User: The target is a RimI-like ribosomal protein S18 acetylase from Burkholderiaceae, and the binder is a nanobody.

Target: MTQSCIAITVRREDPASLDGQILLDELSATLAVFSGDGGQSRFCLADFHSSKGRFYVARTLVGEPVGCGAFWHFDSRTAELKRIYSRPHYSGVGKVILQQLEVNAAAAGYQRLVLETRAVNRRAIRFYERNGFRAVQRYGSYVEQSDACCFEKMLLTAGGEEAGWPTGRQGGPDRSMRERGCGDADRIDRRQ

Starting binder: QVQLQESGGGLVQAGGSLRLSCTTSGFTFNNYAVSWFRQAPGEEREFVGAINPNVSFPDYADSVEGRFTISRDNAKNTFYLQMNSLKTEDTAVYYCARLLYTSDSVGGHRLTRVWGQGTQVTVSS

Here is the predicted structure of the unmutated complex.
């Protein structure tokens, strides 16, 4: 059984709110144990807004905050997950938050999620792998960070974009086709 | 087979209101979200707003927040986009889309998006 024993709601909220700031500070303190800087030691509302950020808080039915998560615009088809956190009192909250972010990002038009976590954060890595994320080459500023692990998840099944959506690509946007092309060529060369 | 049909588009004066409908047919799973998108001539299709089956609050694009409202009528398998205080920049073809959940044994959930055919909204000054 992988779901929380307690009913929760996940709603879009202002990251600058009191509960938002407290949750974000708790996450930073947790990450500082692994890396010494909290992942992002300074909360940056300007970056959040300029990246078309969406921030969500998970709450019990009586309003107690129990976790948060966000996604930011990465490109026209891709959102980047940020600030995924659940308090330790309840099991399964992180999965519920993640599932809601996936639905909301897909509903907003994104087809793919990406994220980064520290290589030493084995619990986060297993959490994302259990939830269908796969490791990919580092992206953006993480390319230069050897201690970063980057992941992706395709939000739509193959053929999930049907008639009425104008695309310029044959077969629609399929991240797995791009990964197969790159990976296959690299693997074939190395077998020699 | 899930099919979507938008209706309610038309010509309206700036400051006016329109109500778009998105009616579905076929077998419907409980695990879906409904989104509205729009596309103006020569532009990319943009997100307008969405509502999901978890009874989360609707999520809207900043450009329509406070003016547009999404609602549903489950008995009629119909979703609505109420558009108030319309502006000329709201002129576009409006599309509804549904996200359907399918669970699998690996990675949790998979989503499929189904698009409607679109309905034209024209806001004159």
């Amino acid at each position: 059984m992988t779901q929380s024993c307690i009913a929760i709601t996940v709603r879009r909220e202002d990251p600058a709110s009191l509960d938002g700031q407290i949750l974000l500070d708790e996450l930073s303190a947790t990450l500082a144990v692994f890396s010494g800087d909290g992942g992002q030691s300074r909360f940056c509302l300007a970056d959040f807004h300029s990246s078309k950020g969406r921030f969500y808080v998970a709450r019990t039915l009586v309003g107690e905050p129990v976790g948060c998560g966000a996604f930011w615009h990465f490109d026209s088809r891709t959102a980047e997950l940020k600030r995924i956190y659940s308090r330790p009192h309840y099991s399964g909250v992180g999965k519920v938050i993640l599932q809601q972010l996936e639905v909301n990002a897909a509903a907003a038009g994104y087809q793919r999620l990406v994220l980064e976590t520290r290589a030493v954060n084995r619990r986060a890595i297993r959490f994302y792998e259990r939830n269908g994320f796969r490791a990919v080459q580092r992206y953006g500023s993480y390319v230069e960070q050897s201690d970063a692990c980057c992941f992706e998840k395709m939000l739509l099944t193959a053929g999930g974009e049907e008639a009425g959506w104008p695309t310029g690509r044959q077969g629609g946007p399929d991240r797995s086709m791009r990964e197969r092309g790159c990976g296959d060529a690299d693997r074939i060369d190395r077998r020699q | 087979q899930v099919q979507l049909q938008e209706s309610g588009g038309g010509l309206v004066q700036a400051g006016g209101s329109l109500r778009l409908s998105c009616t579905t047919s076929g077998f419907t799973f409980n695990n879906y979200a409904v989104s509205w998108f729009r596309q103006a001539p020569g532009e990319e299709r943009e997100f307008v707003g969405a509502i999901n089956p978890n009874v989360s609050f609707p999520d809207y694009a900043d450009s329509v927040e406070g003016r547009f409202t999404i609602s549903r009528d489950n008995a009629k398998n119909t979703f609505y986009l109420q558009m108030n205080s319309l502006k000329t920049e709201d002129t576009a073809v409006y599309y509804c889309a549904r996200l359907l959940y399918t669970s699998d044994s690996v990675g949790g959930h998979r989503l499929t998006r189904v698009w409607g055919q679109g309905t034209q909204v024209t806001v004159s000054s």

Where does the nanobody sit?

Advisor: It covers a target helix bearing V103, A106 and A107, and reaches target arginines R12 and R54 and the loop around T157. Numbering is sequential along each chain, with no antibody scheme. All structures and binding effects here are predictions, not experimental findings.

User: How do N52E and Y101P together change binding?

Advisor: They leave predicted binding about as is. In CDR2, E52 hydrogen-bonds to target Y56 instead of N104, while in CDR3, P101 gives up contact with target V103. The pose shifts, and gains may offset losses.

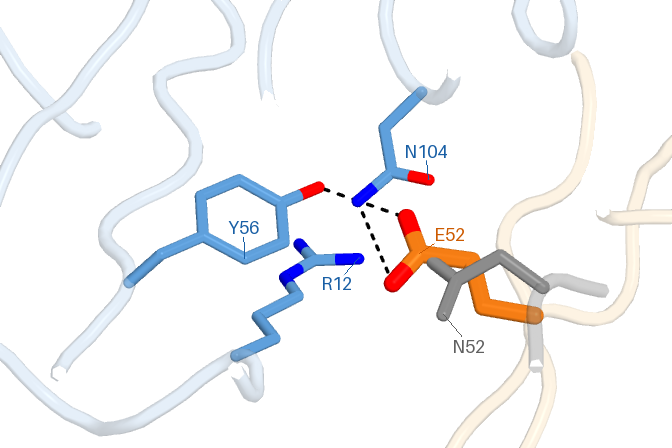
N52E near target R12, Y56 and N104, with the old side chain gray, the new one orange and target residues blue. Throughout, dashed lines are the polar contacts of just the one model drawn; the text goes by what most predictions agree on, which may be fewer bonds.

User: Up, down or flat after D104S?

Advisor: Flat, as modelled. Neither side chain at this CDR3 position holds on to the target, and binder N54 loses its hydrogen bond to target Q100 at no apparent cost.

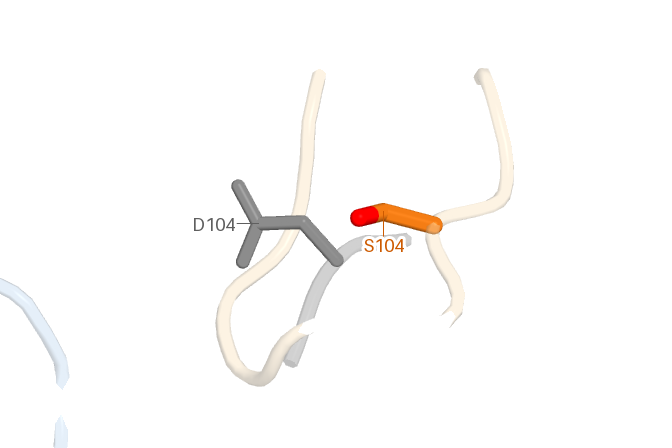
D104S, with no target residue close enough to draw.

User: Suppose F57N and D59S are introduced. What happens?

Advisor: Binding is expected to weaken greatly, and no reliable pose emerges. In CDR2, F57 rests against target R11, and D59 forms salt bridges with target R12 and R54. Ring and charge vanish together, so either loss could be responsible.

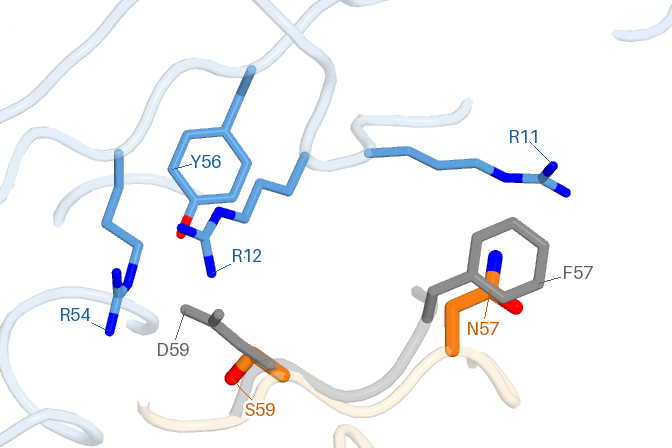
F57N and D59S beside target R11, R12, R54 and Y56.

User: Does the D59E, L99W mutant bind more tightly or more loosely than the current lead?

Advisor: Far more loosely, by prediction, with no dependable pose. Glutamate keeps the charge but is longer, and tryptophan may crowd target A106 and A107, where L99 of CDR3 sits. Their effects cannot be separated.

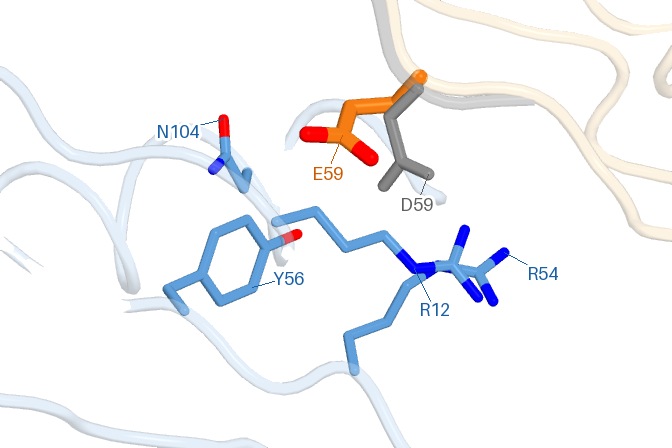
D59E near target R12, R54, Y56 and N104.

User: Is D59A alone likely to hurt?

Advisor: Yes, predicted binding falls sharply and the placement becomes uncertain. Alanine cannot pair with target R12 and R54, which suggests those salt bridges anchor the binder.

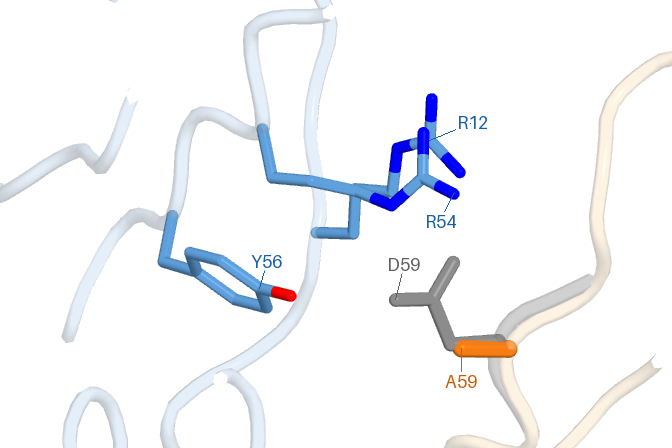
D59A beside target R12, R54 and Y56.

User: How does D59Y change binding?

Advisor: It severely erodes computed binding, again without a trustworthy pose. Tyrosine offers the target arginines a ring and a hydroxyl, but these apparently cannot replace a compact negative charge.

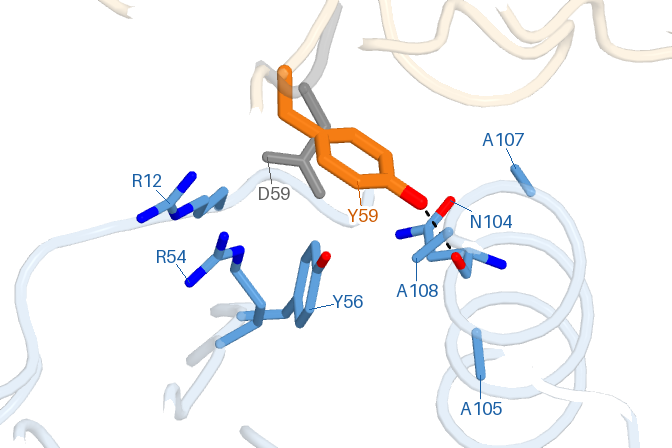
D59Y among target residues including R12, R54 and Y56.

User: Up, down or flat with A50P and Y101F?

Advisor: Far down, with no reliable pose predicted. In the current lead, A50 grazes target A107 and Y101 leans on target V103. Proline may distort the start of CDR2, but the lost tyrosine hydroxyl could also matter.

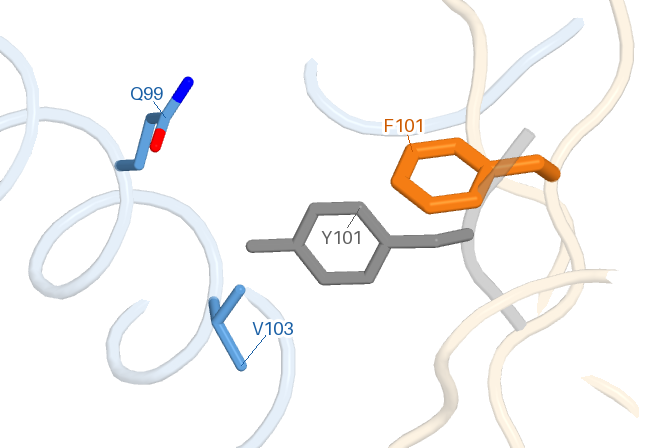
Y101F near target Q99 and V103.

User: What would happen with L111A?

Advisor: Little change is expected. This CDR3 residue stops touching target V103, but keeps its backbone hydrogen bond to target T157 and adds one to L155. Backbone pairing needs no large side chain and may compensate.

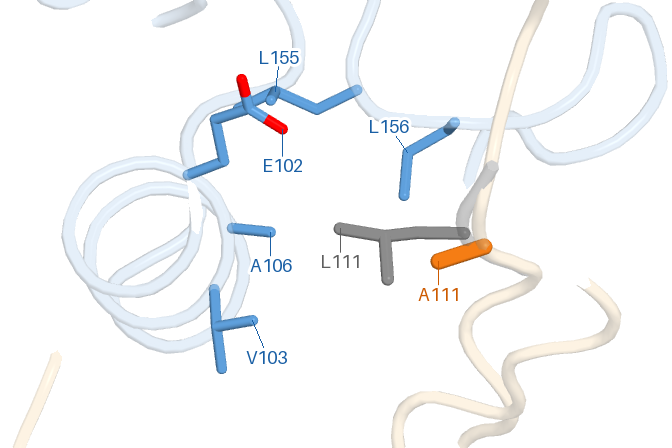
L111A near target V103, L155 and L156.

User: Is Y101I tighter or looser?

Advisor: Tighter in the model, so it replaces the starting design as the current lead. Like tyrosine, isoleucine meets target V103, and its compact, branched shape may fit better. Elsewhere, framework residues Y60 and D62 gain a backbone hydrogen bond and a salt bridge, respectively, to target R12, while binder N54 releases target Q100.

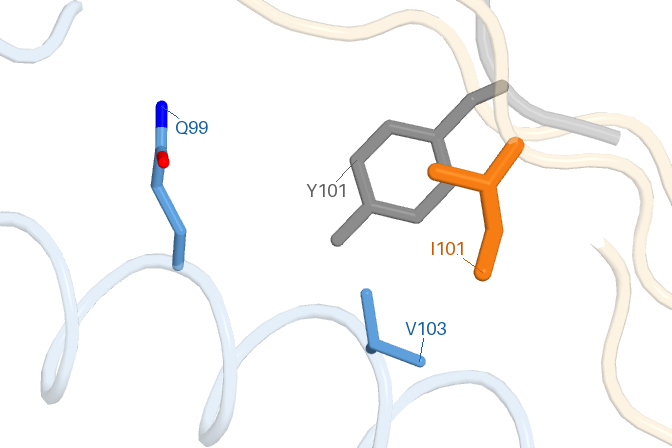
Y101I beside target Q99 and V103.

User: Is R113T likely to hurt?

Advisor: Yes, a large loss is predicted, with no credible pose. R113 in CDR3 hydrogen-bonds to the target backbone at A106 and G160, lies against target G109 and L156, and pairs with target E161. Threonine probably lacks the reach and charge to bridge helix and loop.

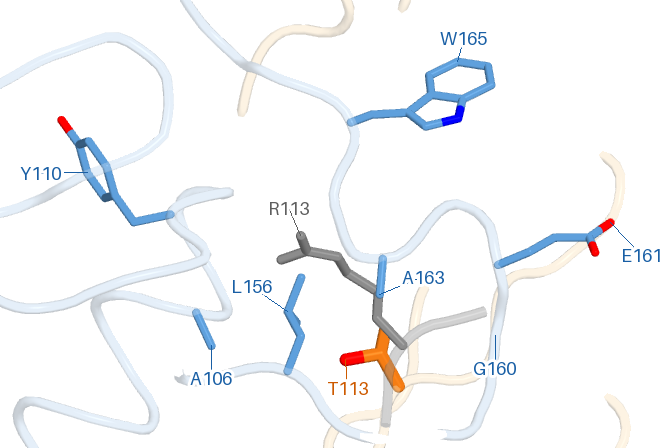
R113T near target A106, L156, G160 and E161.

User: What does L99V do?

Advisor: It greatly erodes modelled binding. Leucine spans target V103, A106 and A107, whereas valine reaches only the alanines, so it seems too short. Binder R113 also loses its salt bridge to target E161.

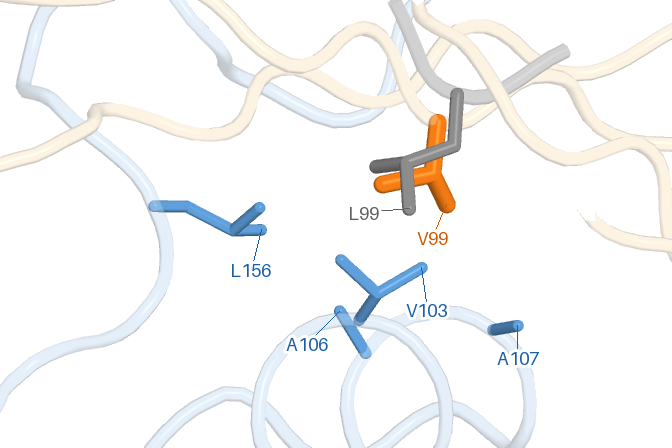
L99V facing target V103, A106, A107 and L156.

User: Up, down or flat for L100S with R110S?

Advisor: Up, by prediction, and both CDR3 substitutions join Y101I in the current lead. Position 100 has no lasting target contact either way, and S110 only brushes target T157, against which R110 rests. The contacts do not explain the gain.

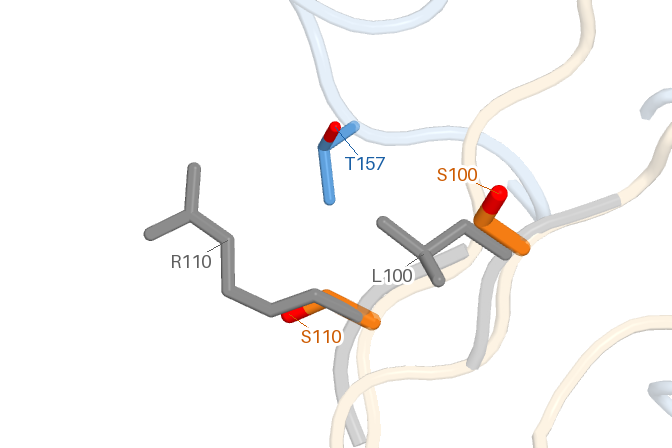
L100S and R110S with target T157.

User: Suppose S103Y is added?

Advisor: Expect little change, so the current lead stays. Neither residue at this CDR3 position engages the target. Elsewhere, binder E44 gains a hydrogen bond to target S76, while binder F47 leaves target R54.

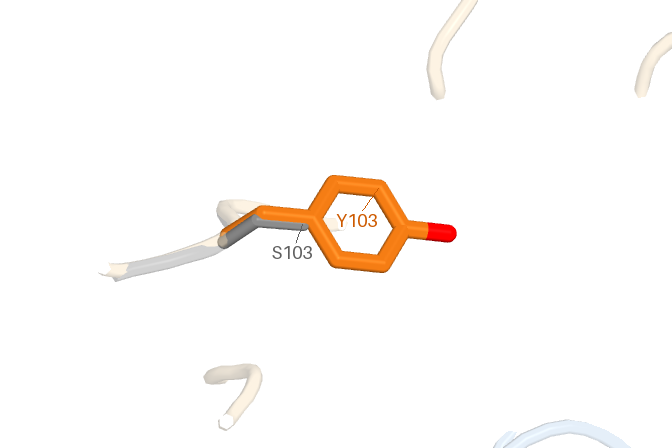
S103Y, with no target residue near enough to show.

User: Tighter or looser with N54Y and T112K?

Advisor: Looser, as computed. Y54 in CDR2 gains contact with target Q100, but K112 in CDR3 merely skims the loop where threonine sits against target G160. The pose shifts, and binder G107 and H109 lose hydrogen bonds to target Q99 and E102, respectively.

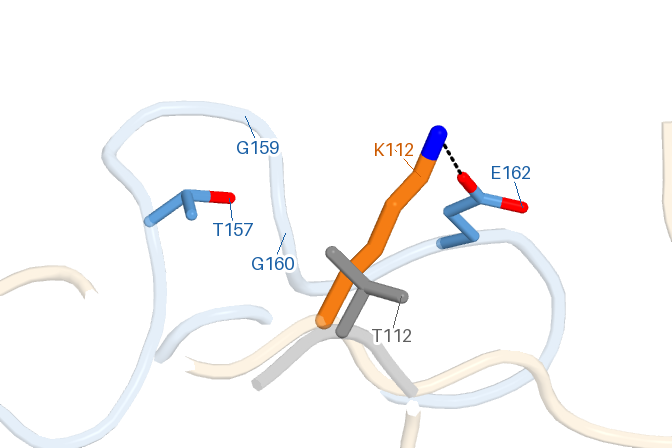
T112K near target T157, G159, G160 and E162.

User: Is L99V with D104F likely to hurt?

Advisor: Yes, predicted binding weakens. Of leucine's three partners on the target helix, valine retains only A106, and binder position 104 stays unengaged. Binder G107 also loses its bond to target Q99. Given its effect alone, L99V is the likelier cause.

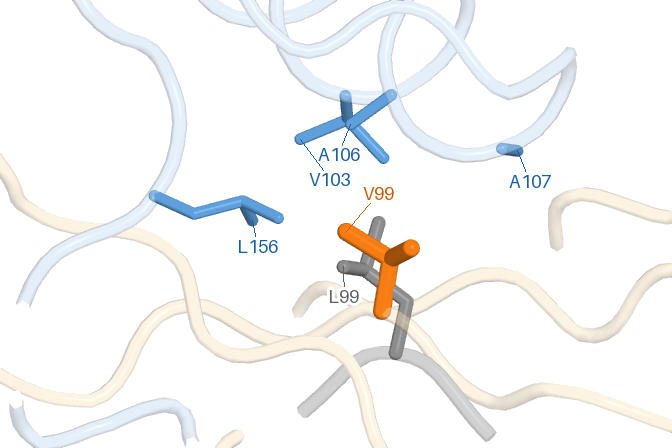
L99V beside target V103, A106, A107 and L156.

User: How does T112K alone change binding?

Advisor: It erodes computed binding. Lysine keeps the contact with target G160, but binder F47 parts from target R54, and binder G107 from target Q99. The longer, charged side chain may disturb how the nanobody sits.

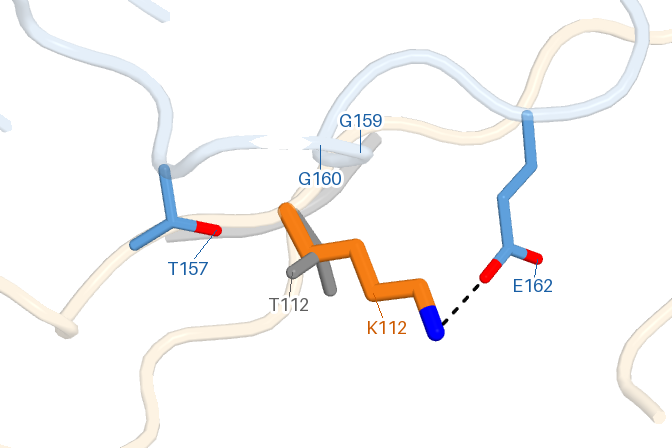
T112K alongside target T157, G159, G160 and E162.

User: Up, down or flat after S35E?

Advisor: Far down in the prediction, with the pose unresolved. S35 in CDR1 hydrogen-bonds to the backbone of target A107. Charged glutamate cannot donate such a bond and is probably too large for the space.

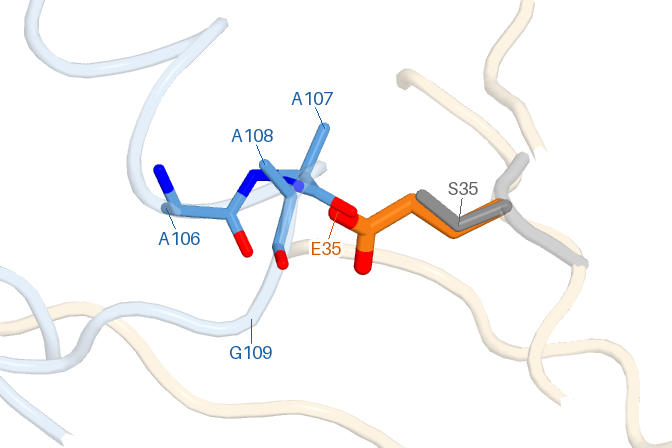
S35E near target A106, A107, A108 and G109.

User: What would happen with V55N and L111S?

Advisor: Binding is expected to weaken. Position 55 in CDR2 has no steady contact either way. S111 adds hydrogen bonds to target L155 and T157 but leaves target V103, as does binder L99, while binder G107 and H109 lose contacts with target Q99. A looser grip on the helix may be responsible, though alanine is tolerated at 111 and neither substitution is isolated.

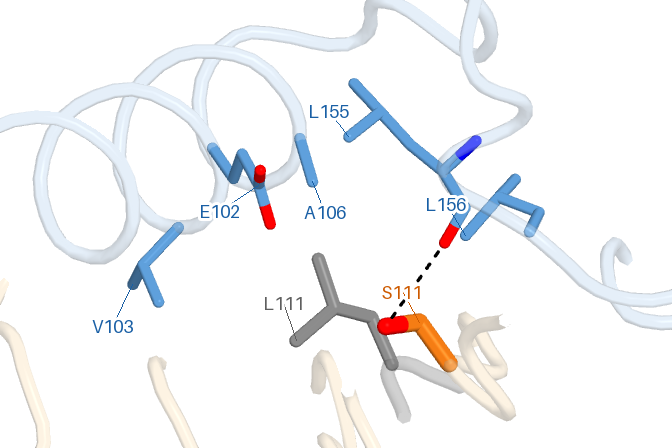
L111S near target V103, L155 and L156.

User: Which design is best overall?

Advisor: The one carrying L100S, Y101I and R110S. Its predicted binding is far better than the starting design's, with moderate confidence in the interface.

Its sequence: QVQLQESGGGLVQAGGSLRLSCTTSGFTFNNYAVSWFRQAPGEEREFVGAINPNVSFPDYADSVEGRFTISRDNAKNTFYLQMNSLKTEDTAVYYCARLSITSDSVGGHSLTRVWGQGTQVTVSS

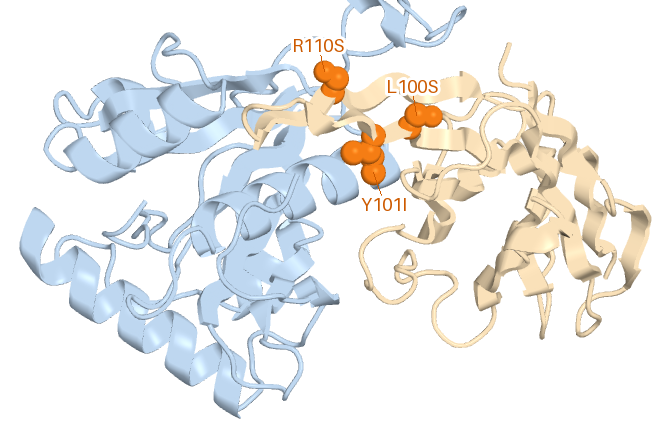
The whole complex, target pale blue and binder pale orange, with the substituted side chains as orange spheres.

User: What does this target want from a binder?

Advisor: The predictions favor aliphatic side chains on the target helix: leucine at binder position 99, spanning target V103, A106 and A107, and isoleucine at 101. They also favor complementary charges on either side, with binder D59 and D62 facing the target arginines and binder R113 reaching the acidic loop. Small hydroxyl-bearing residues suit binder positions 35 and 112, while binder G107 and L111 supply backbone hydrogen bonds. Serines at binder positions 100 and 110 are favored as a pair, for unclear reasons.

In the binder, the predictions argue against removing the charge at 59, shortening 99 or 113, and placing glutamate at 35 or lysine at 112.